User: The target is the bacterial quinol monooxygenase YgiN: MKLLFLTLATTVLLMTSAAAEAPYRHVVFFKFKDTATPEQVQTIEKAFIELAKKIDTVEAFEWGTNVSPENLNDGFTHCFFVTFANKAGLETYLPHPSHQSFVAQLKPILDKVCVLDYVAK
The starting minibinder is: QLYEFESEEELRRFQIENFIEYARGLLRDERDLALVREALERRASKEEIARLFLRVFGGDREKAAEAHYYYFGLEV

Backbone model:
Amino acid sequence: MKLLFLTLATTVLLMTSAAAEAPYRHVVFFKFKDTATPEQVQTIEKAFIELAKKIDTVEAFEWGTNVSPENLNDGFTHCFFVTFANKAGLETYLPHPSHQSFVAQLKPILDKVCVLDYVAK
Amino acid sequence: QLYEFESEEELRRFQIENFIEYARGLLRDERDLALVREALERRASKEEIARLFLRVFGGDREKAAEAHYYYFGLEV
Repeated sequence: MKLLFLTLATTVLLMTSAAAEAPYRHVVFFKFKDTATPEQVQTIEKAFIELAKKIDTVEAFEWGTNVSPENLNDGFTHCFFVTFANKAGLETYLPHPSHQSFVAQLKPILDKVCVLDYVAK
Repeated sequence: QLYEFESEEELRRFQIENFIEYARGLLRDERDLALVREALERRASKEEIARLFLRVFGGDREKAAEAHYYYFGLEV
């Protein structure tokens, strides 16, 4: 069951009355183990798409696989680009039960991860 | 499809088994593996787990930190 935190947001609005914050970008790259099958990888692709739908603080989600001809990807094949309104959105996302379930399914087939977080300029 | 766990306990068991398979390639002593499993099953604190990992990896800080990150810290 998702709990609505509208009362907390209302309280913060009354205290801060500030300009909108720049988006927080959470950019994730995966390199899968050589032993990972195409079916296992596809399961993770679908699971990440569903995860992005389940967590209310995810404002935008885009992903793709490397098509660069330069061979500078260091074995990373996948990029998942997650946008939050601010860092608080990420702080809700990381401990979320759906995210924990996703991470548990990912770990057995993951070789390496690279994460770049930034605030949009 | 996202794998749906029926309970928090089922998810925890899956997470523990994932870690034990990871650790089996690194810890050759079954007693060390049993100590790790027992601590995870009883929900030992992050701090206790960090100390246990340092001990079972023979004081190797890099391996202990990597194992700790594998279990607790993957922020995707």
Where do they meet?

Model: All structures here are computed, and each verdict on binding is a prediction from the modelled interface, not a measurement.

The binder lies along the target's helical stretch from H99 to P108. In the binder's opening loop, L2 rests against target A47, K54 and F102, while Y3 and F5 meet target S101. In its first helix, F14 and N18 meet target A104, and in its fourth, Y70 and Y71 hydrogen-bond to target K107. Its tail, L74 to V76, reaches the target's strands.

User: What does Y71I, in the binder's fourth helix, do?

Model: It ranks about the same as the starting design, which remains the reference. Y71 makes a backbone hydrogen bond to target K107, whereas isoleucine only grazes that lysine. Neither the ring nor that bond seems essential here.

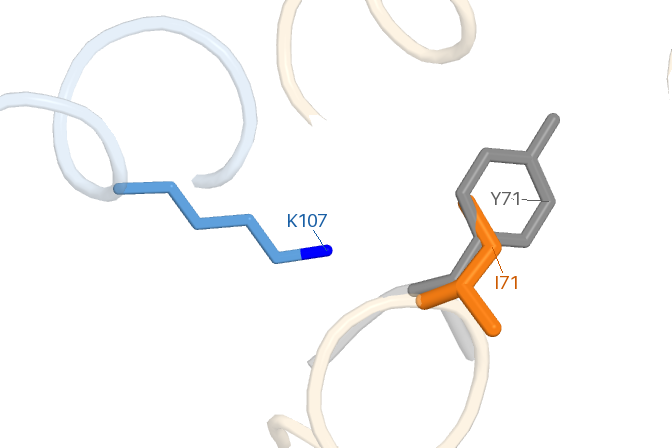
Y71I beside target K107, with the old side chain gray, the new one orange and the target's residues blue. Throughout, dashed lines are the polar contacts of just the one model drawn; the text goes by what most predictions agree on, which may be fewer bonds.

User: And L11F, in the first helix?

Model: This candidate is expected to be a weaker binder. L11 lightly brushes target Q100, S101 and A104, and with phenylalanine the binder cannot be placed reliably. The ring may be too bulky, though there are no dependable new contacts to confirm that.

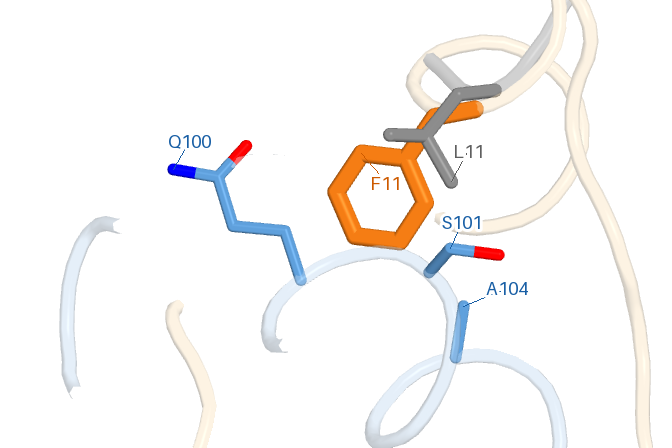
L11F laid onto the reference pose, near target Q100, S101 and A104.

User: What about F5A in the opening loop?

Model: The mutation is expected to hurt. F5 lies against target S101, and cutting it to a methyl group leaves the binding position uncertain. The ring plausibly supplies surface that steadies this loop on the target.

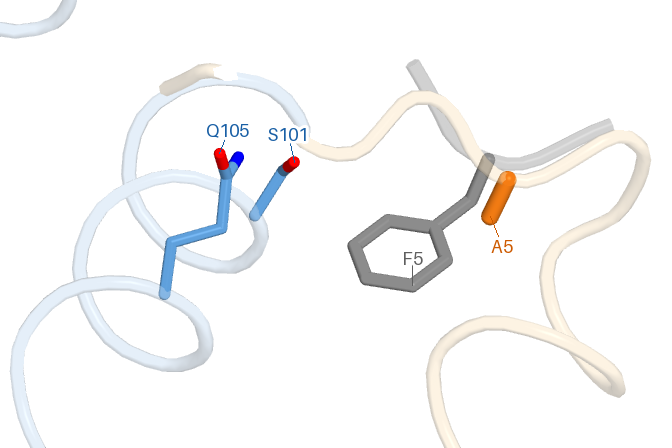
F5A superimposed on the reference pose, with target S101 and Q105.

User: How does V76I fare at the end of the tail?

Model: Predicted affinity is essentially unchanged. V76 nestles among target V28, F30, F102 and L106, with backbone hydrogen bonds to H26 and Y93. Isoleucine meets target V28, F30 and V113 and bonds to Y93 and H99. Some contacts disappear elsewhere, including binder L74 with target V103, but this hydrophobic patch apparently accepts either side chain.

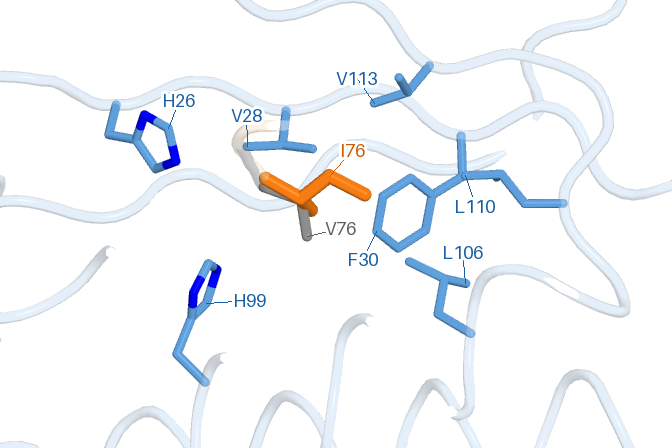
V76I among target H26, V28, F30, H99, L106, L110 and V113.

User: What happens with Y3F in the opening loop?

Model: It ranks level with the reference. Y3 leans on target Q105 and makes backbone hydrogen bonds to S101 and Q105, while phenylalanine merely skims S101. The contacts do not explain why that loss costs so little.

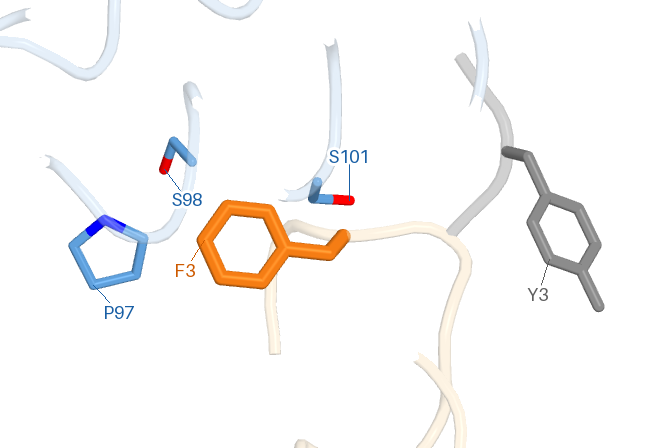
Y3F near target P97, S98 and S101, with the old binder laid onto the new pose.

User: And V76Q in the tail?

Model: Glutamine is expected to reduce affinity. Valine's seat against target V28, F30, F102 and L106 gives way to an uncertain placement. Since isoleucine is tolerated, the likely problem is a polar amide in hydrophobic surroundings.

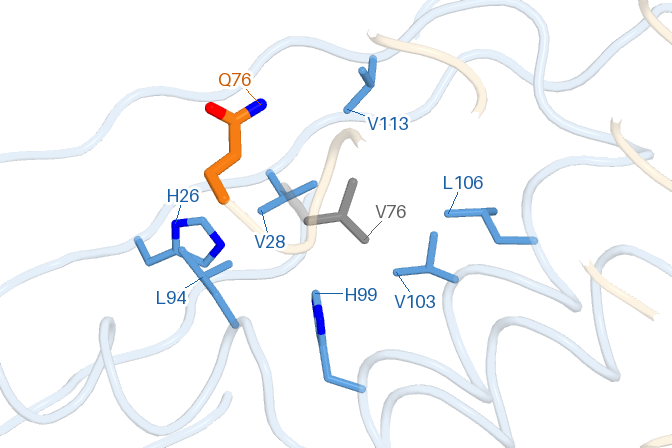
V76Q laid onto the reference pose, amid target H26, V28, L94, H99, V103, L106 and V113.

User: What does Y70R do in the fourth helix?

Model: It is expected to make little difference, so the starting design is still the reference. Y70 rests on target K107 and makes a backbone hydrogen bond to it. Arginine keeps that bond and adds bonds to the backbone of target K107 and L110, but brings its positive charge near target K33. Those effects may cancel.

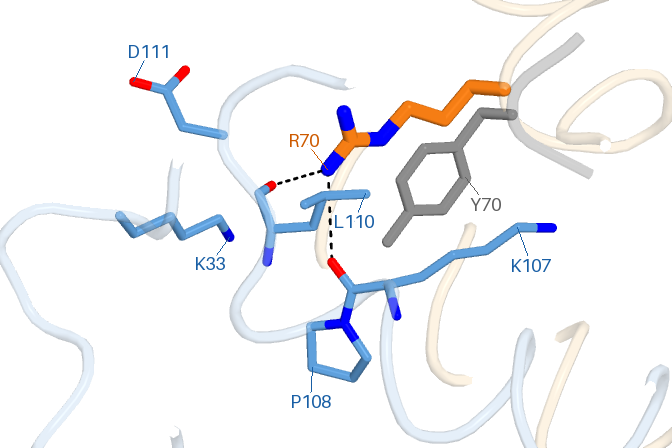
Y70R with target K33, K107, P108, L110 and D111.

User: How about Q15E in the first helix?

Model: This candidate is expected to be a much stronger binder and becomes the reference. Q15 hardly reaches target Q100 and A104, whereas glutamate settles against A104. Binder L2, F5 and F14 all gain contact with target Q105, while L2 loses target K54 and binder L74 loses target V103 and L110. Closer seating around Q105 may be the reason. The negative charge could also suit target K107, although this model shows no salt bridge between them.

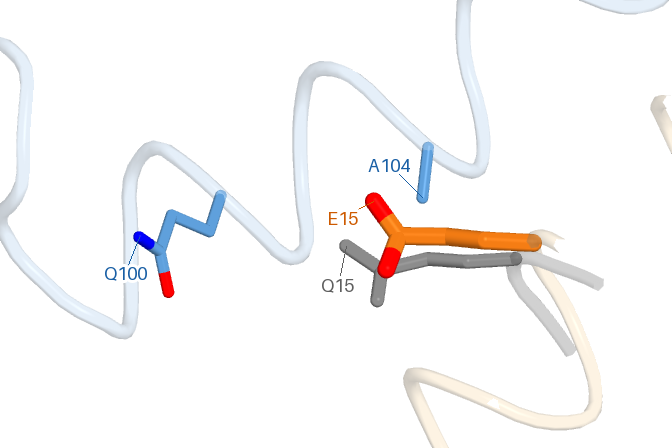
Q15E beside target Q100 and A104.

User: With E15 in place, what does N18D do in the same helix?

Model: It ranks far worse. N18 hydrogen-bonds to the backbone of target A104, while aspartate loses that bond and sits against P108. Binder L2 also loses target F102, and binder F14 loses target Q105. Holding a charge against a nonpolar proline ring is probably costly.

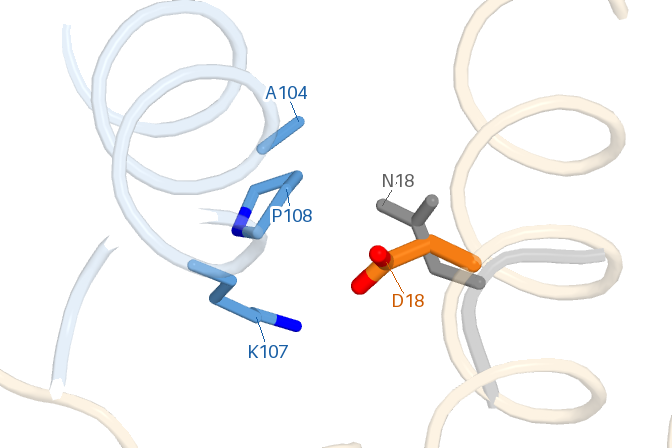
N18D with target A104, K107 and P108.

User: And L2F in the opening loop?

Model: No real change in affinity is expected. Phenylalanine keeps leucine's contacts with target A47, F102 and Q105 and adds T43, while binder E4 forms a salt bridge with target K54. There seems to be room for a ring, but extra contacts need not improve a design.

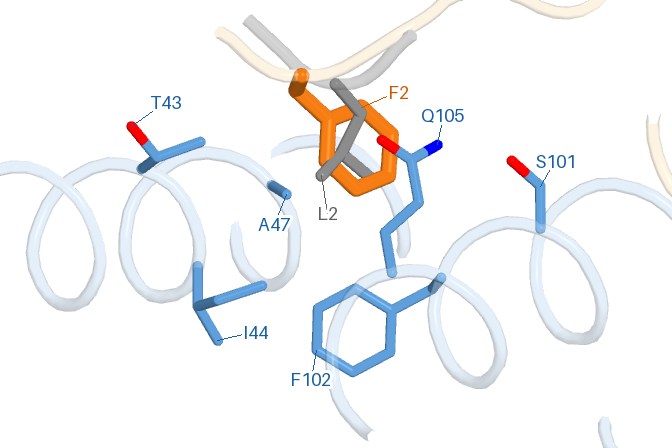
L2F among target T43, I44, A47, S101, F102 and Q105.

User: What about E75D in the tail?

Model: The ranking stays about where it is. In the reference, E75 only skirts target L94, H99 and V115. Aspartate rests on L94, and binder L74 regains target V103. Either acidic side chain appears acceptable, and E75 stays.

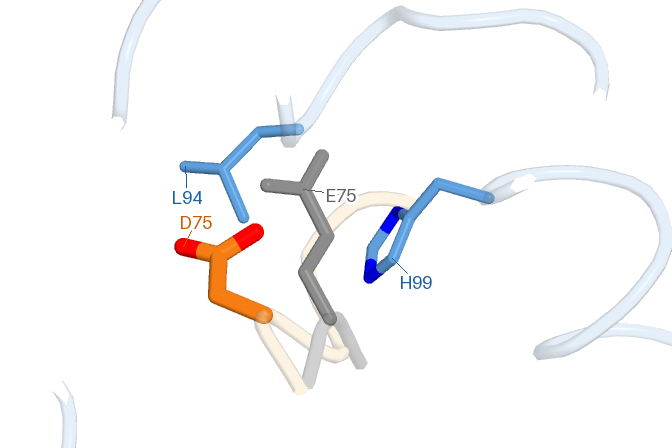
E75D near target L94 and H99.

User: How does L11V fare in the first helix?

Model: It is expected to reduce affinity sharply. Leucine now lies against target Q100 and S101, and so does valine. Binder E15 even gains a salt bridge with target K107, although binder L2 loses target F102 and binder F5 loses target Q105. The contacts do not readily explain so large a drop. Valine's poorer fit in helices may contribute, and with phenylalanine also ranking worse, leucine's shape seems to matter.

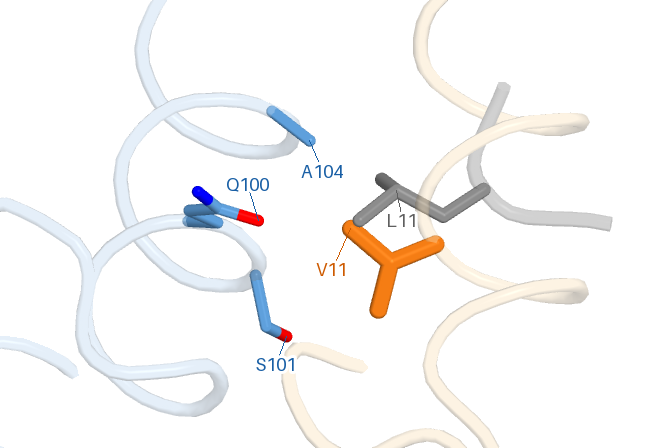
L11V beside target Q100, S101 and A104.

User: What does F5L do in the opening loop?

Model: A much weaker binder is expected. F5 in the reference covers target S101 and Q105, and the leucine candidate has no trustworthy placement. Taken with F5A, this suggests that the position needs a broad, flat ring as well as hydrophobicity.

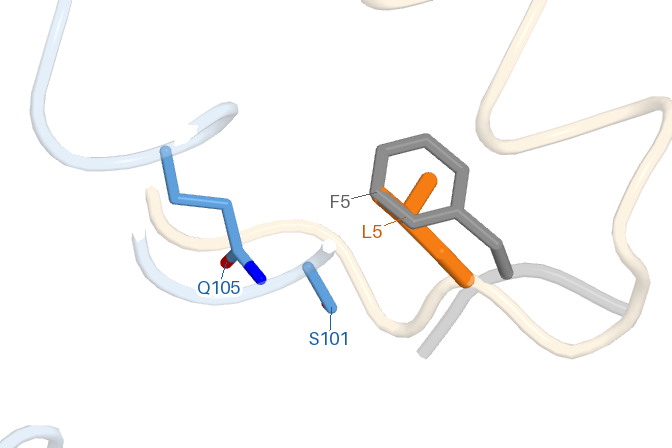
F5L with target S101 and Q105.

User: And Y70D in the fourth helix?

Model: This mutation is expected to hurt badly. Aspartate retains the backbone hydrogen bond to target K107 but loses tyrosine's packing against it, and no salt bridge forms despite the opposite charges. Since arginine is tolerated in the starting design, a long or large side chain may count for more here than a complementary charge.

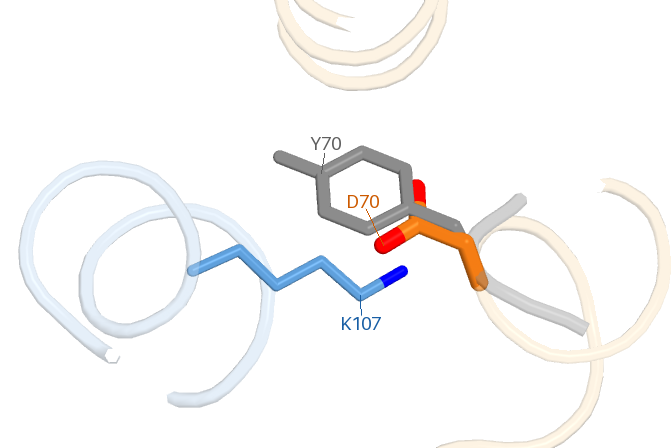
Y70D next to target K107.

User: What happens with N18T in the first helix?

Model: It is expected to enhance affinity, and this candidate becomes the reference. Threonine trades asparagine's bond to the backbone of target A104 for contact with P108. Binder Y70 gains a bond to the backbone of target K107, and binder L74 regains target V103. Aspartate makes the same local trade and ranks far worse, so the proline probably suits a small, uncharged neighbour with a methyl group.

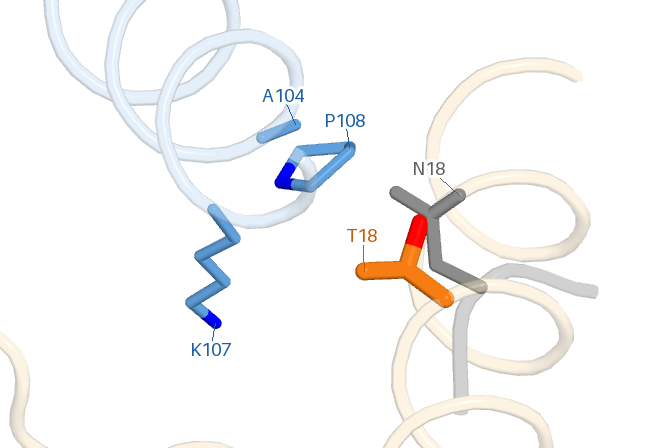
N18T with target A104, K107 and P108.

User: With E15 and T18 in place, what about Y71H in the fourth helix?

Model: It ranks worse, so Y71 stays. Histidine preserves the backbone hydrogen bond to target K107, but other contacts shift: binder T18 gains target K107, while binder L2 loses target F102 and Q105, and binder F14 loses Q105. The local contacts offer no clear cause. Given isoleucine's neutral result, hydrophobic character may be what matters.

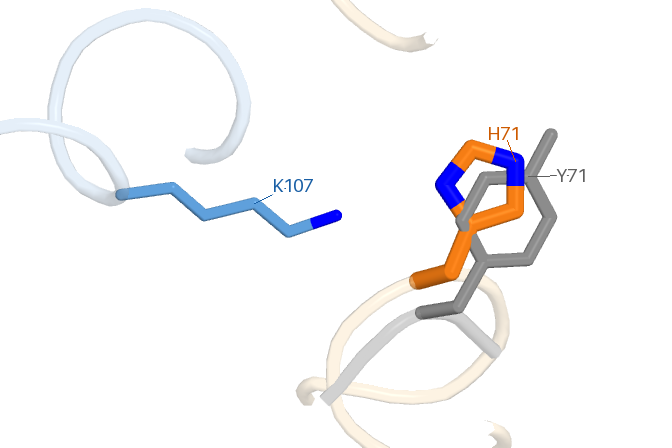
Y71H beside target K107.

User: Which design ranks best overall?

Model: Q15E+N18T, which ranks far better than the start and has a confidently predicted interface. Its sequence is: QLYEFESEEELRRFEIETFIEYARGLLRDERDLALVREALERRASKEEIARLFLRVFGGDREKAAEAHYYYFGLEV

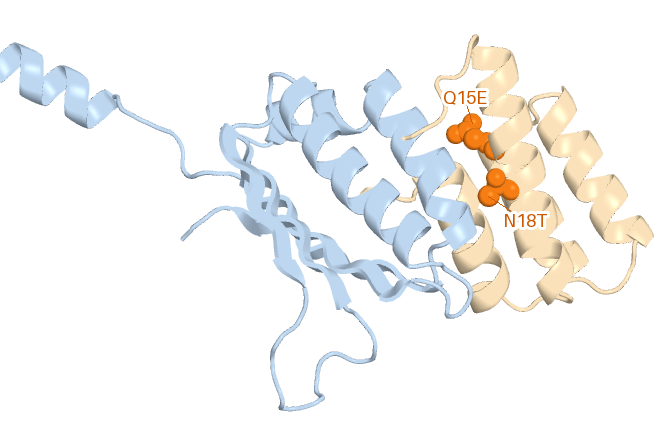
The whole final complex, with the target pale blue, the binder pale orange and the Q15E+N18T side chains as orange spheres.

User: What does this target want from a binder?

Model: The predictions favor close packing along target S101 to P108. In the binder's first helix, that means glutamate at 15, threonine at 18 against target P108, and leucine at 11. Binder F14 and L74 also carry contacts, though neither is tested by mutation.

Elsewhere on the binder, they favor phenylalanine at 5 over target S101 and Q105, a large side chain at 70 beside target K107, tyrosine or isoleucine at 71, and valine or isoleucine at 76 against target V28 and F30. Positions 2, 3 and 75 accept conservative swaps without predicted gain.

The predictions argue against shrinking the side chain at 5, phenylalanine or valine at 11, aspartate at 18 or 70, histidine at 71 and a polar amide at 76.